# A minibinder against a MerR family transcriptional regulator

The target was a MerR family transcriptional regulator from Devosiaceae, possibly a single domain of that protein.

Target sequence: MQIGELSSTLGISRDAIRFYEKRGLIRATRRPNGYRHFGEESVLTLRFVLMAQKLGFTLAEIGAELPAASGSEISAERLANILRDKLKLIDQRITHMKQLRSELEKMLDSVCPLTLNTRA

Starting binder: QISYPALYLYLAPYVYPISEVLEQARELVRQYRRKIRDGEPNREANERTLAQVEFLEREYAAQ

All structures and binding outcomes described here were computed by a model, and none was measured.

## The N-terminus and the central contacts

The first candidate carried Q1M. In the binder's N-terminal loop, Q1 had rested against target E73. In silico, the variant's affinity improved over the starting design. M1 kept that contact and also reached target I74 and S75, probably because a flexible, nonpolar side chain could lie along the loop more readily than a polar amide. Q1M was carried forward as the running best.

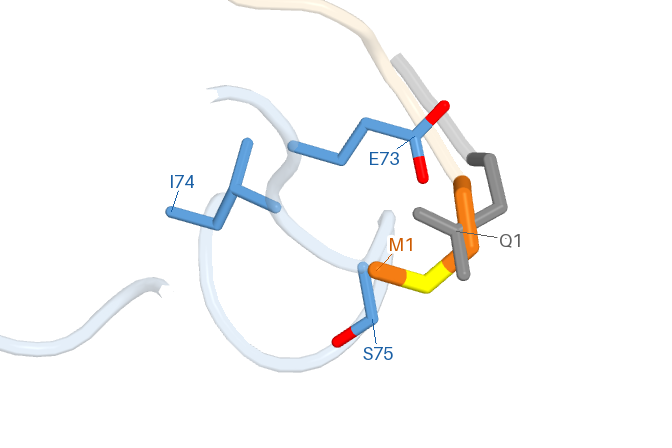
Q1M beside target E73, I74 and S75, with the old side chain in gray, the new one in orange and target residues in blue. Each close-up shows one of several predicted models, with close polar atoms joined by dashes; the discussion ignores those that don't recur across predictions.

Next came L28F in the binder's second helix, where L28 had only grazed target L44. The mutation impaired predicted binding. F28 packed against L44, binder Q24 gained a hydrogen bond to target R47, and binder K35 formed a salt bridge with target E40. However, binder Y8 lost target L44, binder L11 lost target L55, and the salt bridge from binder E27 to target R47 disappeared. The larger ring seems to have gained its contact at its neighbors' expense.

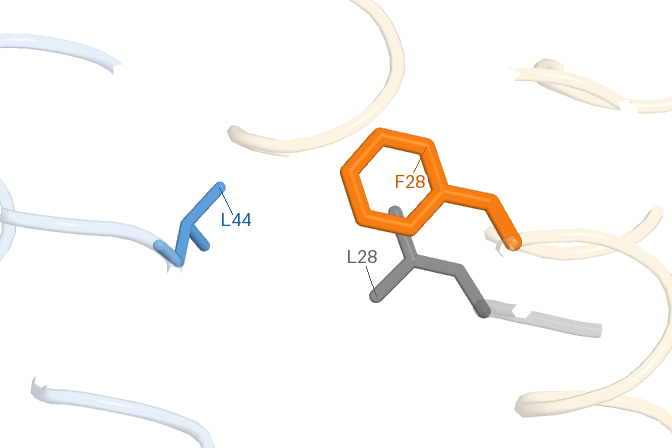
L28F with target L44.

Y8F removed the hydroxyl from a first-helix tyrosine that lay against target L44, R47, F48 and M51. This candidate was predicted to bind much more loosely than the running best. F8 retained R47, F48 and M51 but lost L44, and binder E27 again parted from target R47. The hydroxyl may have helped position the ring, although no hydrogen bond from it to the target was identified.

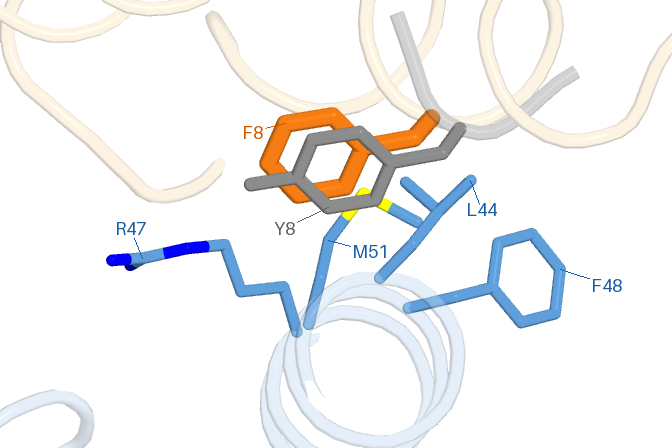
Y8F among target L44, R47, F48 and M51.

I2L altered an N-terminal loop residue whose backbone was hydrogen-bonded to that of target I74. It made essentially no difference to modelled binding, and the running best stood. L2 kept the bond, while binder Y4 lost its packing on target S72 and binder L11 lost target L55. A backbone interaction could plausibly accommodate either of these similarly sized side chains.

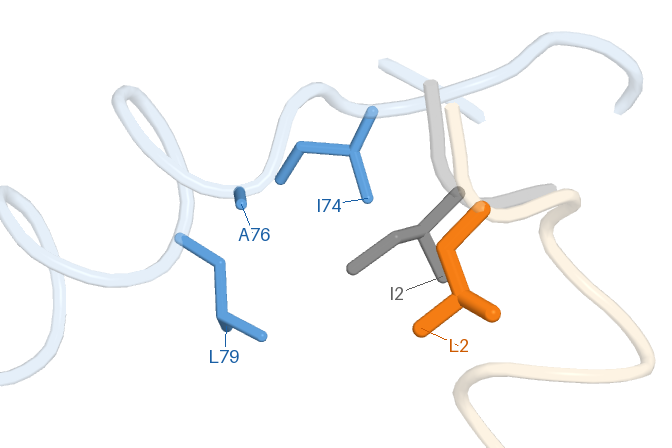
I2L near target I74, A76 and L79.

Q24A shortened a second-helix residue that had leaned on target R47. Once it was introduced, the predicted interaction weakened. A24 made no steady contact with the target, and both the binder E27 salt bridge to R47 and the binder Y8 contact with target L44 were lost. Glutamine's length may have helped hold the arginine in place.

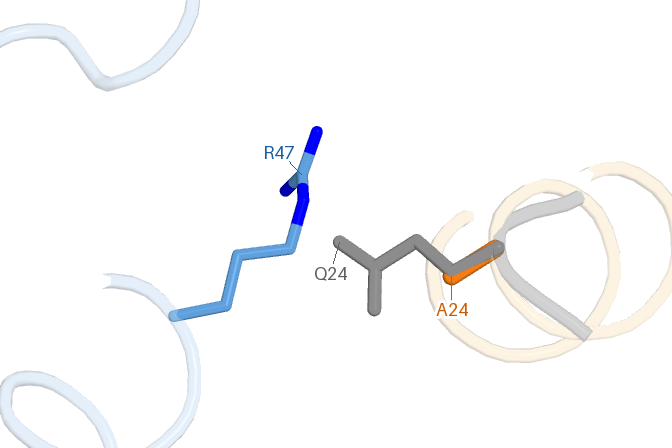
Q24A with target R47.

## The first helix and the loop leading into it

Y4V changed the start of the first helix, where Y4 had packed against target F48 and S72 and shared a backbone hydrogen bond with S72. Computed affinity declined relative to the running best. V4 preserved these interactions and added target E73, and binder I2 reached target L79, though binder Y8 lost target L44. The contacts did not clearly explain the decline, but valine's branching close to the backbone may have been awkward here.

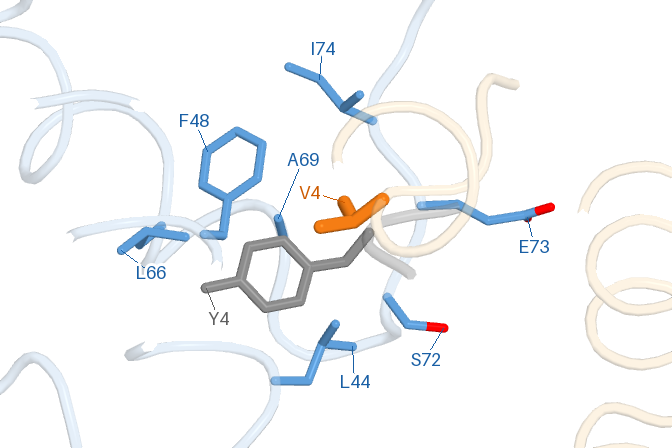
Y4V with nearby target residues, including F48, S72, E73 and I74.

I2Y placed an aromatic ring on the residue that paired with the backbone of target I74. It severely impaired predicted binding. Y2 kept the hydrogen bond and added packing against target A76 and L79, so lost contacts were not the explanation. Since leucine had been tolerated, the ring may have been too bulky to sit comfortably against that helix.

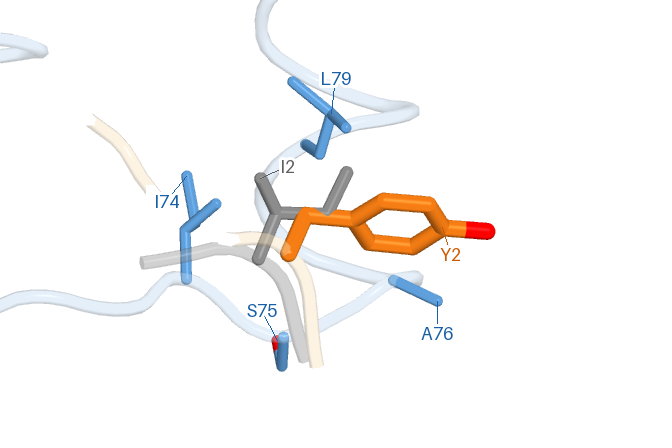
I2Y near target I74, S75, A76 and L79.

Y8V put a small, branched side chain in place of the ring that touched target L44, R47, F48 and M51. The candidate was predicted to bind far more loosely, and the model could not place it on the target with confidence. Valine was probably too short to span the surface that tyrosine had covered.

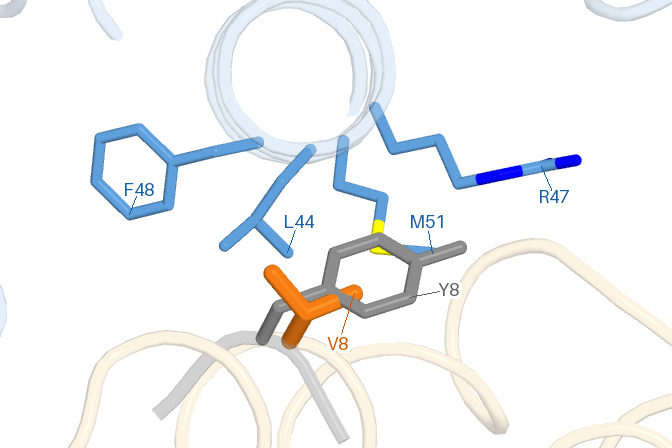
Y8V with target L44, R47, F48 and M51.

Y14D lay farther along the first helix, at a residue that had only brushed target L55. It made predicted binding much weaker, and no reliable binding mode emerged. Losing so light a contact hardly accounted for this. A charge beside the nonpolar L55 may have been costly, or the tyrosine may have supported the binder's own fold.

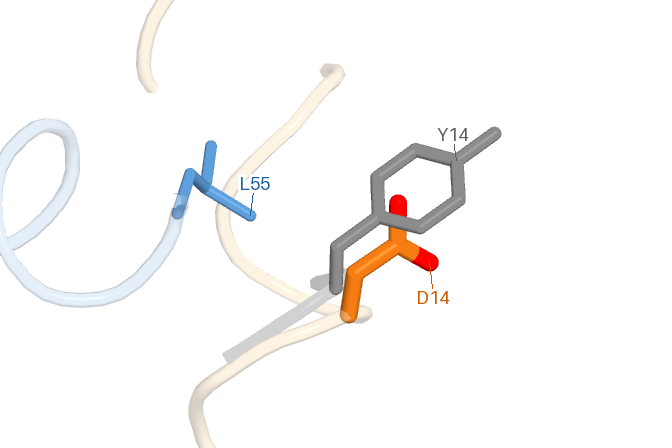
Y14D beside target L55.

Y4L replaced the tyrosine that met target F48 and S72 with a different aliphatic residue. With this mutation, the modelled interaction weakened. L4 kept the backbone bond and packing with S72 but exchanged F48 for target I74. As with valine, binder I2 gained target L79 and binder Y8 lost target L44. Both branched side chains may have seated this end of the helix less favorably.

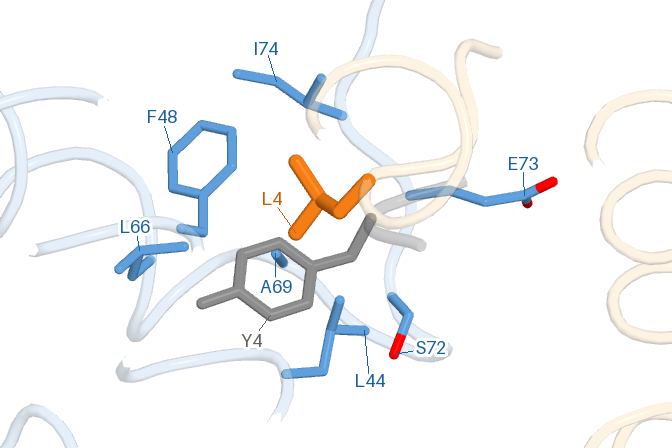
Y4L with nearby target residues, including F48, S72 and I74.

P5I replaced a first-helix proline that had rested on target L44. In silico, affinity fell below that of the running best. I5 still touched L44, but binder Y8 no longer did, and the salt bridges from binder E27 and R34 to target R47 and E40, respectively, were lost. Proline suits the first turn of a helix, and its compact, rigid ring probably helped set the geometry of these contacts.

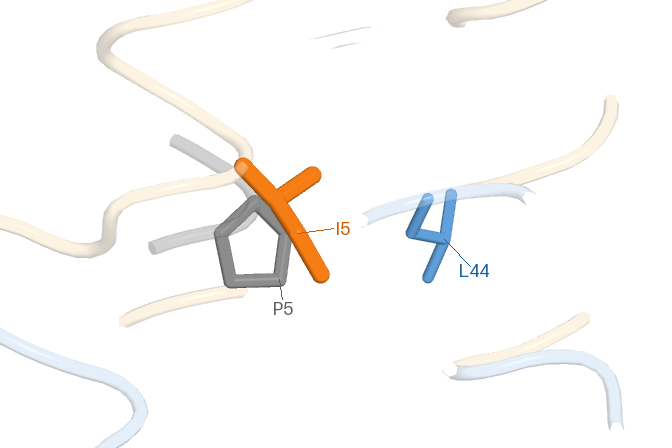
P5I against target L44.

S3D introduced a negative charge just before the first helix, where S3 had lightly touched target S72 and E73. It sharply impaired predicted binding. D3 had no steady target contact. Although binder I2 gained target L79, its backbone bond to target I74 was lost, as were the backbone bond and packing between binder Y4 and target S72. Repulsion from E73 may have pushed the two loops apart, allowing one peripheral residue to disrupt its neighbors.

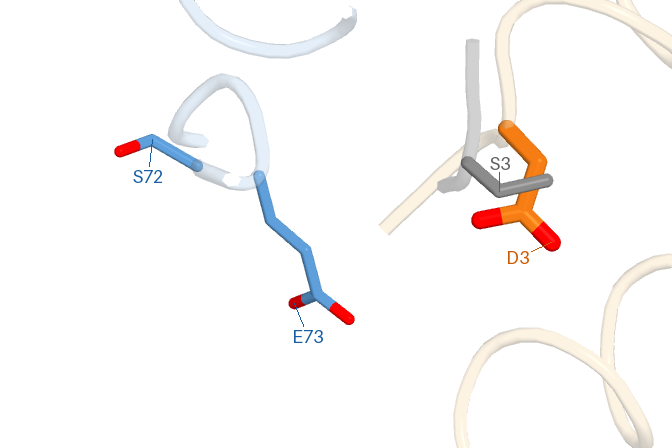
S3D near target S72 and E73.

## Around the target's loop and helical face

R48H changed a residue in the binder's third helix that had formed a salt bridge with target E73. The candidate was predicted to bind about as well as the running best and was not adopted. H48 made a hydrogen bond to E73 instead, suggesting that a polar partner could serve there without arginine's full charge.

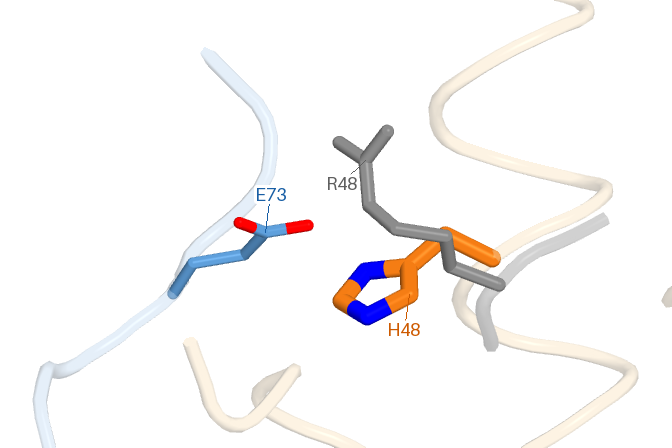
R48H with target E73.

Y8L offered a larger aliphatic side chain than valine to target L44, R47, F48 and M51, the tyrosine's partners. It made predicted binding much weaker, leaving the binder's placement uncertain. Together with the phenylalanine and valine results, this suggested that hydrophobicity alone was insufficient and that the site needed tyrosine's full shape.

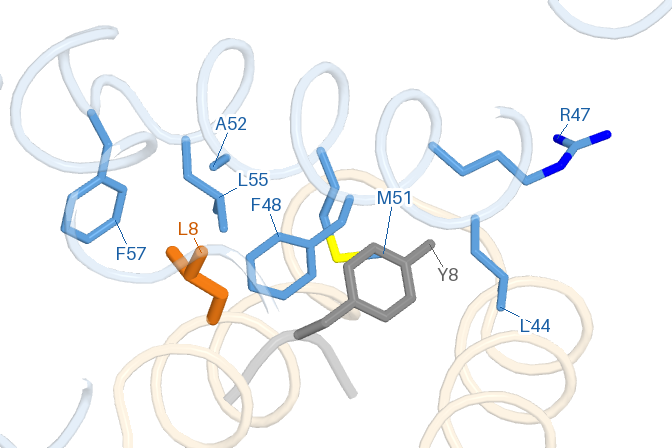
Y8L with surrounding target residues, including L44, R47, F48 and M51.

Y4G removed the side chain that had packed against target F48 and S72. Once it was introduced, the predicted interaction strengthened. G4 retained the backbone bond to S72, and binder L7 gained target P67, although binder P5 and Y8 both lost target L44. Glycine may have allowed a close, unstrained approach to the target loop. On that reading, tyrosine's packing had partly repaid the cost of its bulk, whereas the packing of valine and leucine had repaid less. Y4G joined Q1M in the running best.

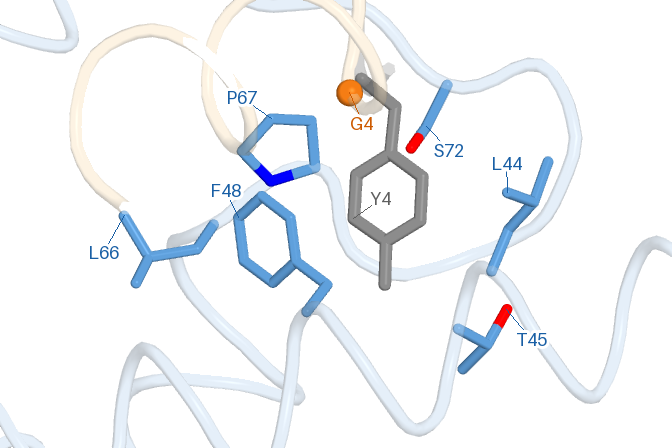
Y4G with nearby target residues, including F48, P67 and S72.

Y8V was then tested on this new background, in which Y8 touched target R47, F48 and M51. Computed affinity dropped far below that of the running best, again without a dependable bound structure. Glycine at position 4 had apparently not relieved the need for tyrosine at position 8.

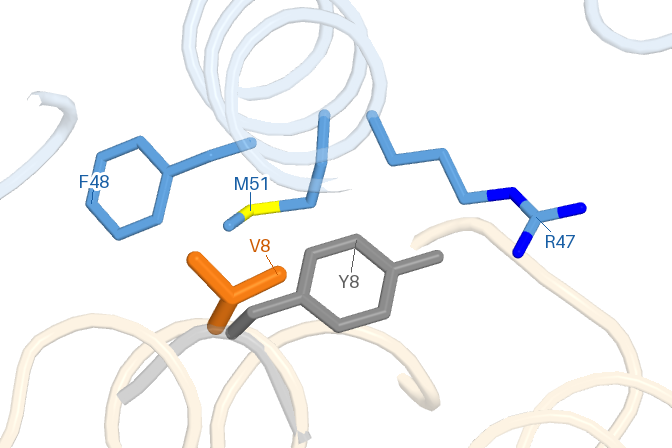
Y8V laid onto the earlier design's pose, with target R47, F48 and M51.

M1S shortened the N-terminal residue that lay along target E73, I74 and S75. It greatly impaired predicted binding. S1 touched and hydrogen-bonded to E73 but no longer reached I74 or S75. Binder I2, L7 and L28 lost target A76, P67 and L44, respectively, while binder P5 regained L44. As in the comparison with glutamine, methionine's extended nonpolar contact seemed more valuable than a polar group.

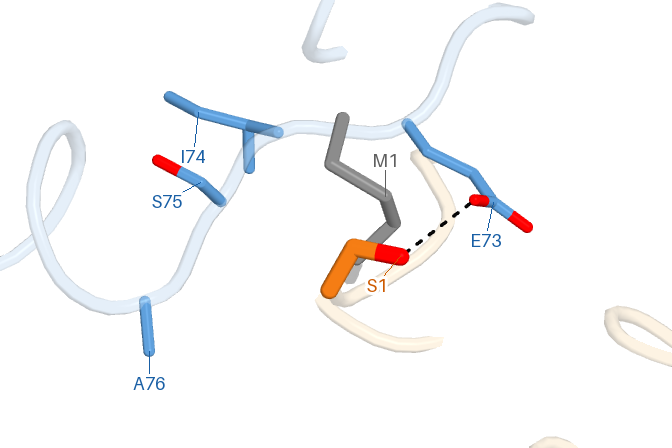
M1S beside target E73, I74, S75 and A76.

## The second helix

L28F was tried in the running best, where L28 now packed against target L44. The candidate was predicted to bind much more loosely. F28 kept that contact, binder P5 regained L44, and the bonds from binder Q24 to target R47 and binder K35 to target E40 reappeared. These gains did not explain the outcome, though poor accommodation of the ring would fit the results on both backgrounds.

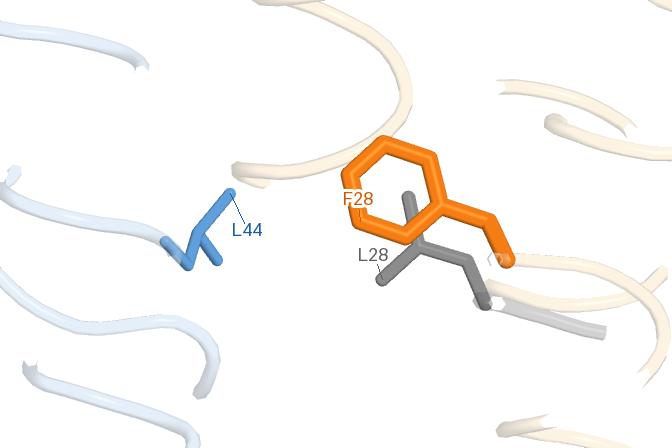
L28F against target L44.

E27F changed a second-helix residue that had once paired with target R47 but had no steady target contact in the running best. It made predicted binding much weaker. F27 made no steady contact either, so the cause was unclear. Replacing a charged residue with an exposed aromatic ring may have disturbed the helix or removed a longer-range attraction to R47.

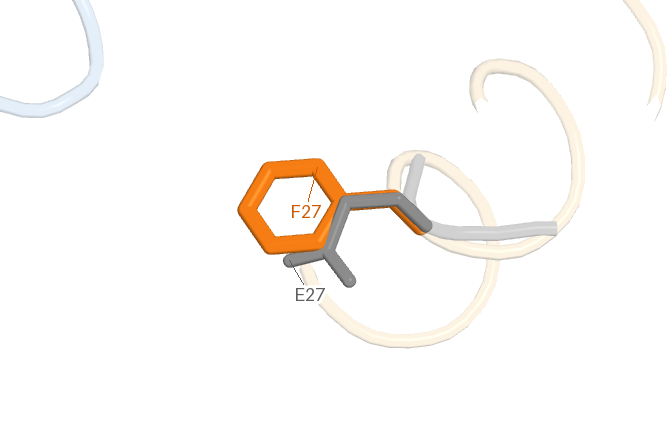
E27F, with no target residue close enough to be drawn.

## What the target favored

The best design overall combined Q1M and Y4G. It had a confidently modelled interface and was predicted to bind far better than the starting design.

Final binder: MISGPALYLYLAPYVYPISEVLEQARELVRQYRRKIRDGEPNREANERTLAQVEFLEREYAAQ

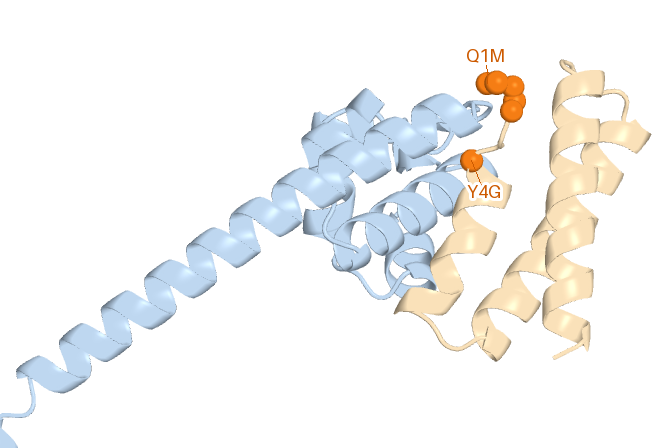
The final complex, with the target in pale blue, the binder in pale orange and the side chains that differ from the start as orange spheres.

Along the target's S72–S75 loop, the predictions favored a long nonpolar residue at binder position 1, a medium aliphatic one at 2, serine over aspartate at 3, and glycine at 4. This arrangement preserved backbone hydrogen bonds from binder I2 to target I74 and from binder G4 to target S72. Either arginine or histidine at binder position 48 suited target E73.

On the target's helical face, the predictions strongly favored binder Y8 against R47, F48 and M51. Binder L7, L11, V15 and Y16 extended the packing across target F48, M51, K54, L55, P67 and L79, while binder Q31 and R34 met target E40, though none of these binder residues was varied. Binder Q24 beside target R47, binder L28 against target L44, and binder P5, Y14 and E27 each fared better than the replacement tried.

The predictions disfavored aromatic rings at binder positions 2, 27 and 28, aspartate at 3 or 14, valine or leucine at 4, serine at 1, and every tested substitute for Y8. Added contacts often accompanied weaker predicted binding, so the results favored side chains that fitted without disturbing their neighbors.